Reading Substitutions in a Minibinder for a DUF1330 Protein

A proline set within a helix marks this site on the target, a DUF1330 domain-containing protein. Nearby lie strands and loops that mix greasy and charged side chains. Every structure and binding effect here is computed rather than measured, and may be mistaken.

Target sequence: MTSYYSVIEVTPTQEEWIPGYIGPATQLVHKHGGKYLARTATHERVEGDRDNPALRVIIEWPSKQAALDFMNDPDYAPHLKSRSDGSISHHALVEGKDDMA

Starting minibinder, 82 residues: SQEIQRKIRELDEQIEEPKRQIREEKQALKDGGDSEGEAEKRKERIRRLAGKLAFMIAMIYQLSGDEEKLERDFEELRELLQ

Computed backbone of the complex, before any changes:
């Protein structure tokens, strides 16, 4: 079984949703077996000219299905809506393998 | 616990730099002299700093449960961004 990783960039455009989001989102990530490897505003642009987002999140999942079950959990839906309405966010789900290995 | 209180103090100290940077950028916009492109980049930096600050404020709230401090910190943020 191969781990999967959510790689997420978030730049809030509204701020008031954030305090009410963190707790429930964290509980739902843990419910689906996810583990935060990073959830931080401390990140550096090492190369390239694209502006950094406000914060980055990296979540390790035990499987692709676990990540999808989190994203599709009805309990998460209102929190996903709050984040989507109040931020510029980008979420990629990445298989934890080296295609050249 | 004492570790939680230490984390709160560390975050509280760390939020001062983004506040200072927002004030500096807002003052520069007010002073004028920017090209249209420079002013837009400055506004984008302010947005990112505000997001960083709001995340740190929310983390302090998550650790402390202090609703009054949360309200004070967000009011200050709103005043910085007006």
């Amino acid at each position: 079984m191969t781990s999967y990783y959510s790689v997420i960039e978030v730049t809030p455009t509204q701020e008031e949703w954030i305090p009410g989001y963190i707790g429930p989102a964290t509980q739902l990530v843990h419910k689906h077996g996810g583990k935060y490897l990073a959830r931080t505003a401390t990140h550096e642009r090492v190369e390239g000219d694209r502006d950094n987002p406000a914060l980055r999140v990296i979540i390790e999942w035990p499987s692709k299905q676990a990540a999808l079950d989190f994203m599709n959990d009805p309990d998460y839906a209102p929190h996903l809506k709050s984040r989507s309405d109040g931020s510029i966010s980008h979420h990629a789900l990445v298989e934890g393998k080296d295609d050249m290995a | 616990s004492q570790e939680i209180q230490r984390k709160i103090r560390e975050l509280d100290e760390q939020i001062e730099e983004p506040k200072r940077q927002i004030r500096e950028e807002k003052q520069a916009l007010k002073d004028g002299g920017d090209s249209e492109g420079e002013a837009e980049k400055r506004k984008e930096r302010i947005r990112r700093l505000a997001g960083k600050l709001a995340f740190m404020i929310a983390m302090i709230y998550q650790l402390s449960g202090d609703e009054e401090k949360l309200e004070r910190d967000f009011e200050e943020l709103r005043e910085l961004l007006q």

Binder positions 44 to 62 lie on its second helix, and 70 to 78 on its third. Target residues are always marked as such. Each candidate is built on the running best and compared with it.

Does R48A+A58L+L77A improve binding, or is it a liability? R48 forms a salt bridge with target D51, A58 rests on target I18 and P19, and L77 meets target E15.

Prediction: It's a severe liability. No reliable pose emerges, so contacts cannot explain the loss or assign blame.

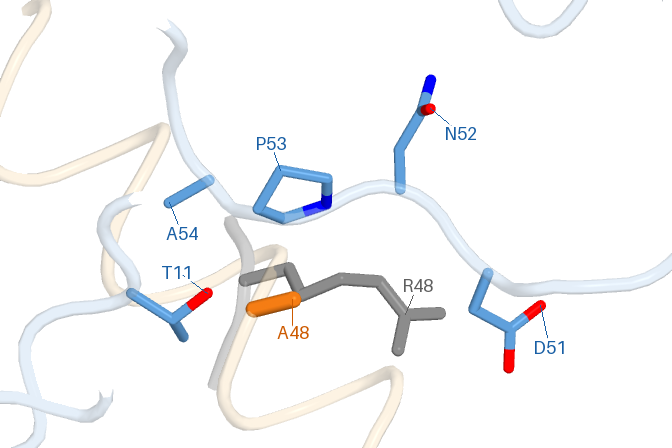
R48A beside target D51 and N52, with the old side chain gray, the new one orange and target residues blue. Here and below, any dashes link polar atoms that lie close in one sampled model; a bond that most other predictions lack is treated as absent in the text.

Would ordering G51M+F55I give a better binder? G51 grazes target P12 and A54, while F55 lies against target R39, T40 and L55.

Prediction: No, a far worse one. M51 meets target P12, I55 keeps only target L55, and the pose shifts, shedding contacts with target E15 and E16. Bulk in place of glycine may displace the helix.

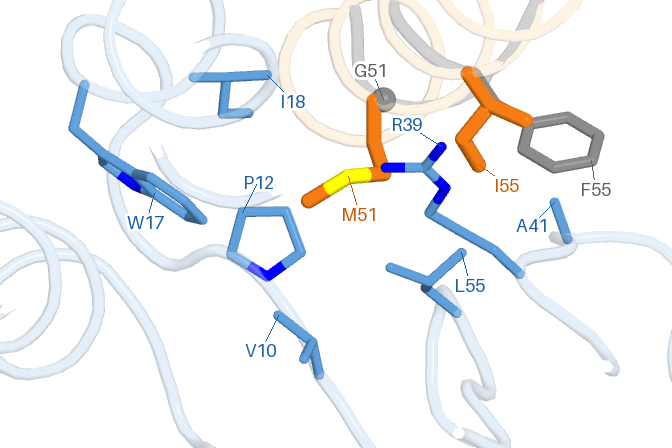
G51M+F55I near target P12 and L55, with the old binder laid onto the new pose.

What does R47I+R48K+F55L do to affinity? R47 touches target T11, R48 pairs with target D51, and F55 covers target R39, T40 and L55.

Prediction: Lowers it sharply. K48 keeps the salt bridge and L55 meets target P12, I18 and L55, but I47 hardly reaches the target. Lost packing at positions 47, 58 and 77 may contribute.

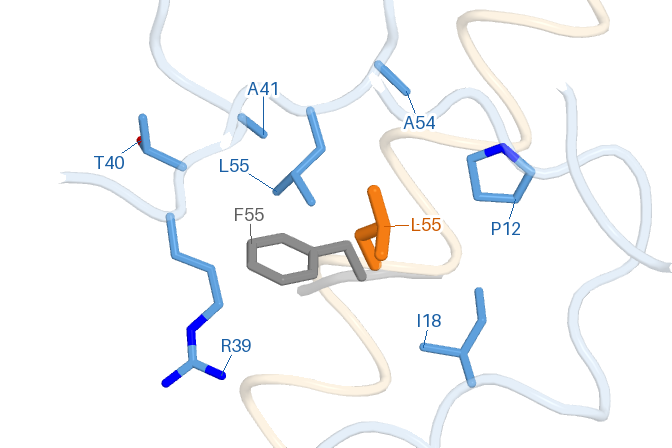
F55L among target P12, I18 and L55.

Does F55V+A58S+Y61A help or harm binding? F55 leans on target R39, T40 and L55, A58 on target I18 and P19, and Y61 on that same proline.

Prediction: Neither, really, so the start remains the running best. V55 touches target P12 and L55, S58 keeps alanine's partners, and A61 loses contact. M56 and M59 now reach target A41 and R39 respectively, perhaps offsetting the lost rings.

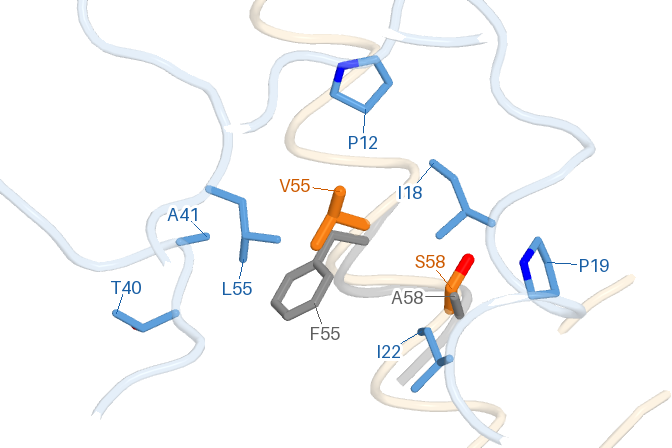
F55V+A58S near target P12, I18, P19 and L55.

What is the impact of R48T on binding strength? Besides pairing with target D51, R48 touches target P53 and hydrogen-bonds to the backbone of target N52.

Prediction: Binding strength increases, and R48T is carried forward. T48 gives up the salt bridge but keeps the backbone bond, and both it and K52 settle against target A54. A short polar side chain seems to fit this loop better.

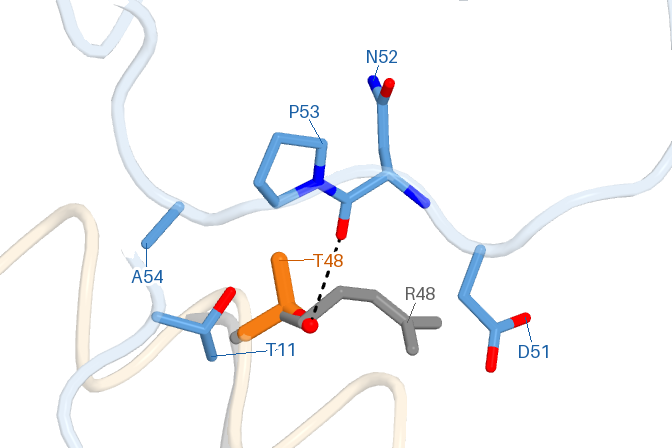
R48T beside target D51, N52 and A54.

Does Q62E affect how the binder binds? Q62 rests against target I22.

Prediction: It seems to: binding improves, and Q62E joins the running best. E62 touches the same isoleucine, so the contacts leave the gain unexplained.

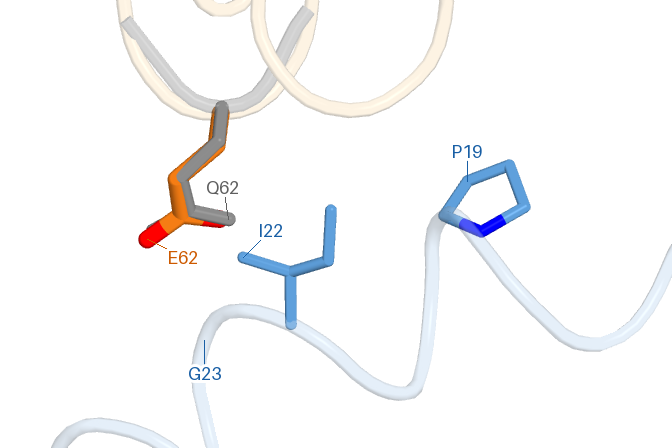
Q62E near target P19, I22 and G23.

Does F55Y improve binding, or is it a liability? In the running best, F55 nestles among target V10, P12, I18 and L55.

Prediction: It's a liability. Y55 hydrogen-bonds to the backbone of target R39 and touches target T40 and L55, while K52 loses its backbone bond to target A41. Satisfying the hydroxyl probably draws the ring out of its greasy pocket.

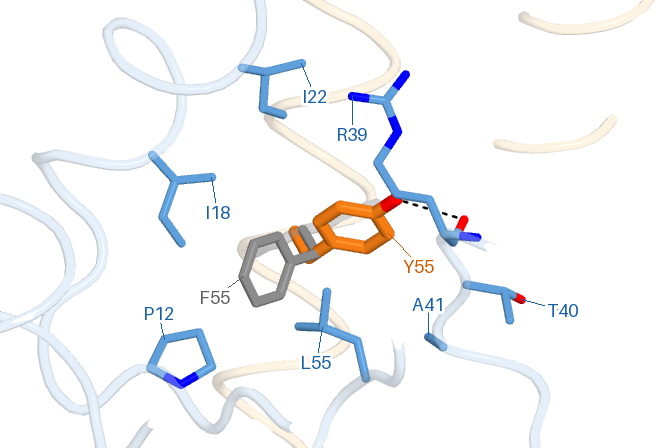
F55Y among target R39, T40 and L55.

Would ordering A58R+F74N give a better binder? A58 faces target I18 and P19, and F74 meets that proline from the third helix.

Prediction: No, a much worse one, with no dependable pose to inspect. Crowding by arginine and loss of aromatic packing are both plausible causes.

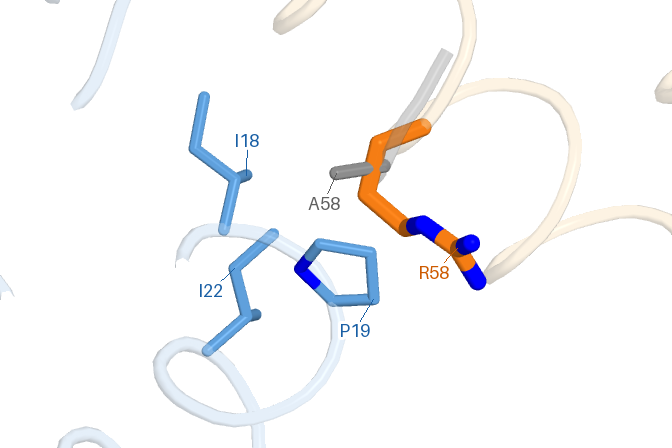
A58R near target I18, P19 and I22.

What does E44R+A50L do to affinity? E44 sits near the like charge of target D51, and A50 just brushes target E15.

Prediction: Raises it, and both substitutions are kept. R44 forms a salt bridge with target D51, while L50 remains peripheral. F74 and L77 gain contact with target E16 and E15 respectively. Turning repulsion into attraction is the likely reason, though neither substitution is tested alone.

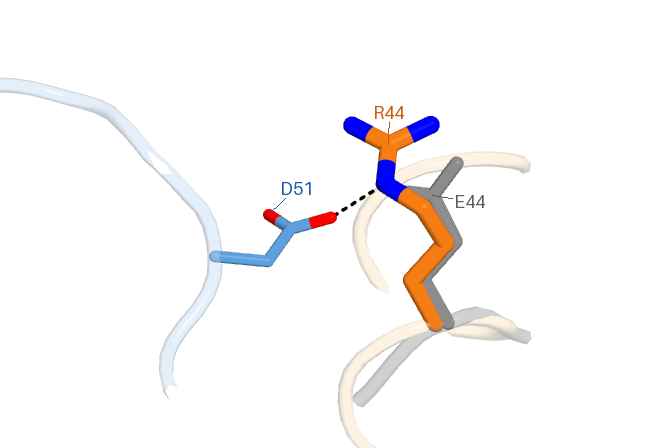
E44R beside target D51.

Does T48Y+K52T help or harm binding? T48 hydrogen-bonds to the backbone of target N52, and K52 to that of target A41.

Prediction: Harms. Y48 lies along target N52, P53 and A54, and T52 bonds to the backbone of target A54 instead. These contacts apparently fail to repay the original hydrogen bonds.

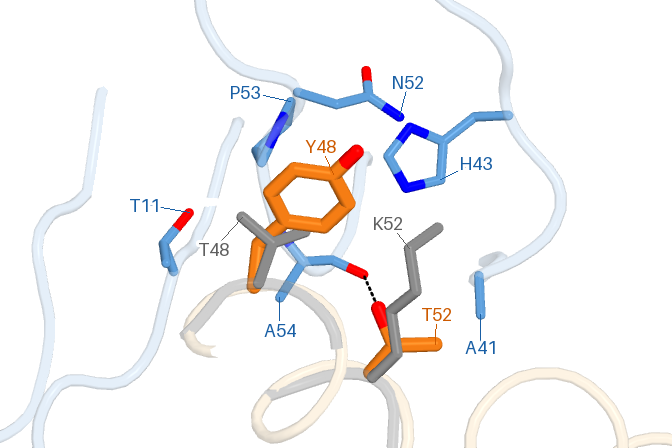
T48Y+K52T near target A41, N52, P53 and A54.

How does L50F+A58I+Y61W change binding strength? L50 skims target E15, A58 touches target I18 and P19, and Y61 shares the proline.

Prediction: Binding strength decreases. F50 spreads along target P12 through E15, while I58 and W61 keep the old partners. However, K52 loses its bond to target A41 and F55 leaves target V10, suggesting that the added bulk unseats the helix.

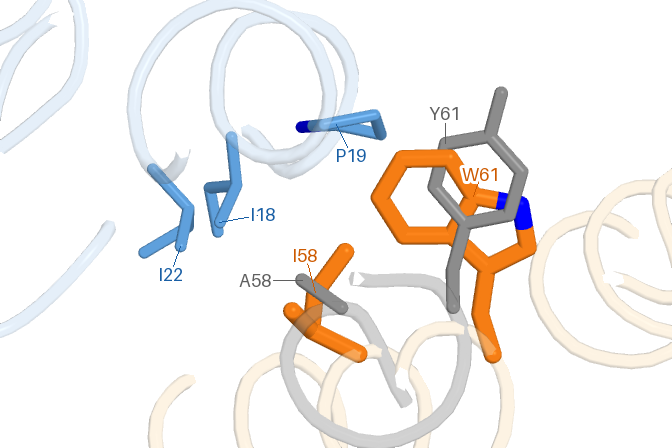
A58I+Y61W beside target I18 and P19.

Does A54P affect how the binder binds? Binder A54 lies within the second helix, against target E15.

Prediction: It seems to: binding weakens greatly. P54 touches target E15 and I18, but T48 loses its bond to target N52. Proline lacks the amide hydrogen that a helix relies on and probably distorts this one.

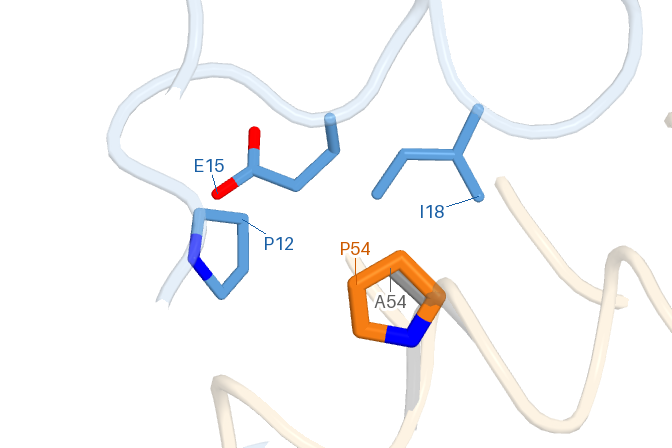
A54P near target P12, E15 and I18.

Does R47E improve binding, or is it a liability? R47 now only grazes target T11, P12 and T13.

Prediction: It's a liability. E47 finds no lasting partner, and F74 loses target E16. The site's acidic loops may repel a negative charge here, even without direct contact.

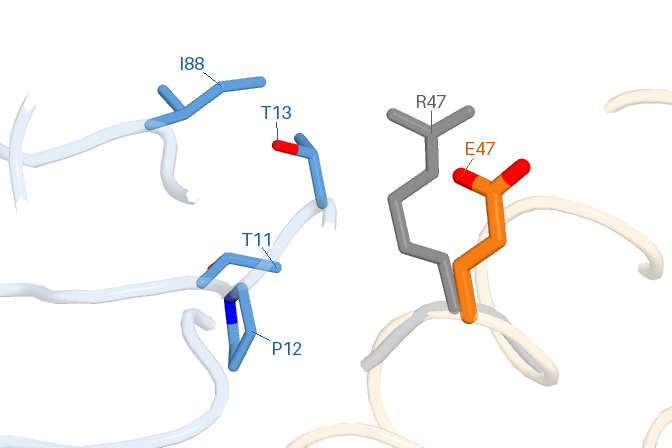
R47E near target T11, P12 and T13.

Would ordering L53I+M56R+M59F give a better binder? L53 has no stable target contact, M56 touches target A41, and M59 scarcely reaches target I22, R39 and L55.

Prediction: Yes, a better binder, and all three are carried forward. R56 hydrogen-bonds to target T42 and the backbone of target A41, F59 presses against the residues methionine only brushed, and I53 stays off the interface. Added polar bonds and fuller packing may share the credit.

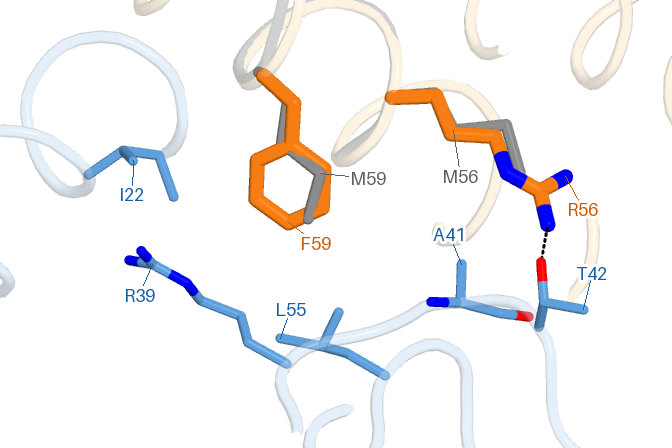
M56R+M59F among target I22, R39, A41, T42 and L55.

What does R47N+K52R+F59Y do to affinity? R47 rests on target T13, K52 bonds to the backbone of target A41, and F59 covers target I22, R39 and L55.

Prediction: Lowers it steeply. N47 bonds to the backbone of target P12 and Y59 keeps the ring's partners, but R52 lacks lysine's hydrogen bond. That loss, or a hydroxyl in greasy surroundings, could be responsible.

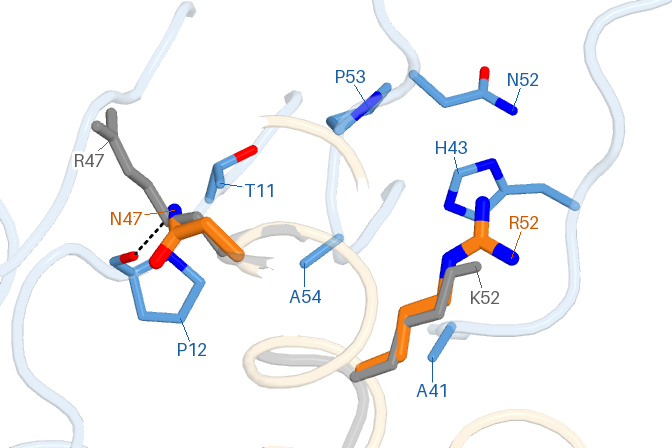
R47N+K52R near target P12, A41 and A54.

Does R78A help or harm binding? R78, on the third helix, forms a salt bridge with target E16.

Prediction: Neither, really, and the running best keeps R78. A78 makes no lasting contact, so the bridge seems to be worth little, as is common for charge pairs exposed to water.

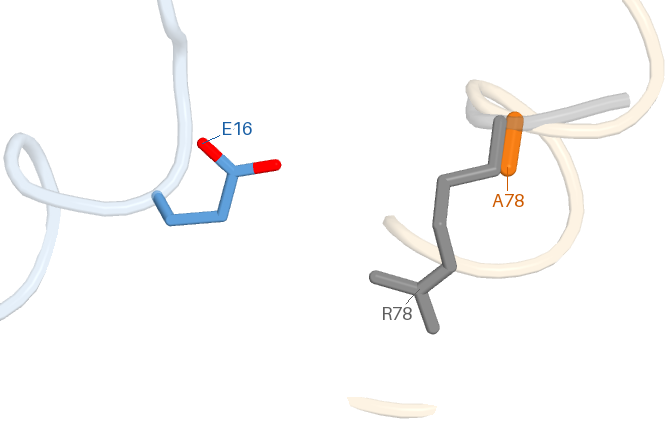
R78A beside target E16.

The best design overall carries E44R+R48T+A50L+L53I+M56R+M59F+Q62E. It is predicted to bind far better than the start, with a confidently modelled interface.

Its sequence: SQEIQRKIRELDEQIEEPKRQIREEKQALKDGGDSEGEAEKRKRRIRTLLGKIAFRIAFIYELSGDEEKLERDFEELRELLQ

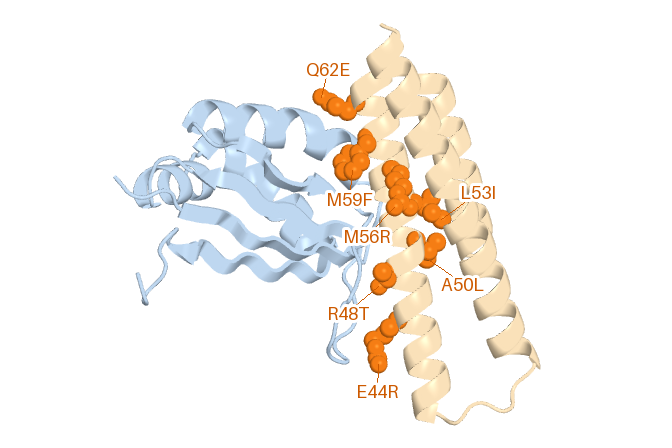
The final complex, with the target pale blue, the binder pale orange and side chains that differ from the start as orange spheres.

The predictions favor an interface carried by the second helix, with L70, F74 and L77 supporting it around target E15 and P19. At its center, phenylalanine at 55 fills the pocket of target V10, P12, I18 and L55, although valine is tolerated in one combination. Phenylalanine at 59 covers target I22 and R39. Around this core, the predictions favor threonine at 48, lysine at 52 and arginine at 56 for bonds to the target backbone, a positive charge at 44 facing target D51, and glutamate at 62. Support for the choices at 44, 52, 56 and 59 comes only from combined substitutions.

Position 58 appears best kept small, since every candidate with a bulky residue there fares worse, though always alongside other changes. The predictions also argue against proline at 54, tyrosine at 55 and glutamate at 47, and more tentatively against bulk at 51.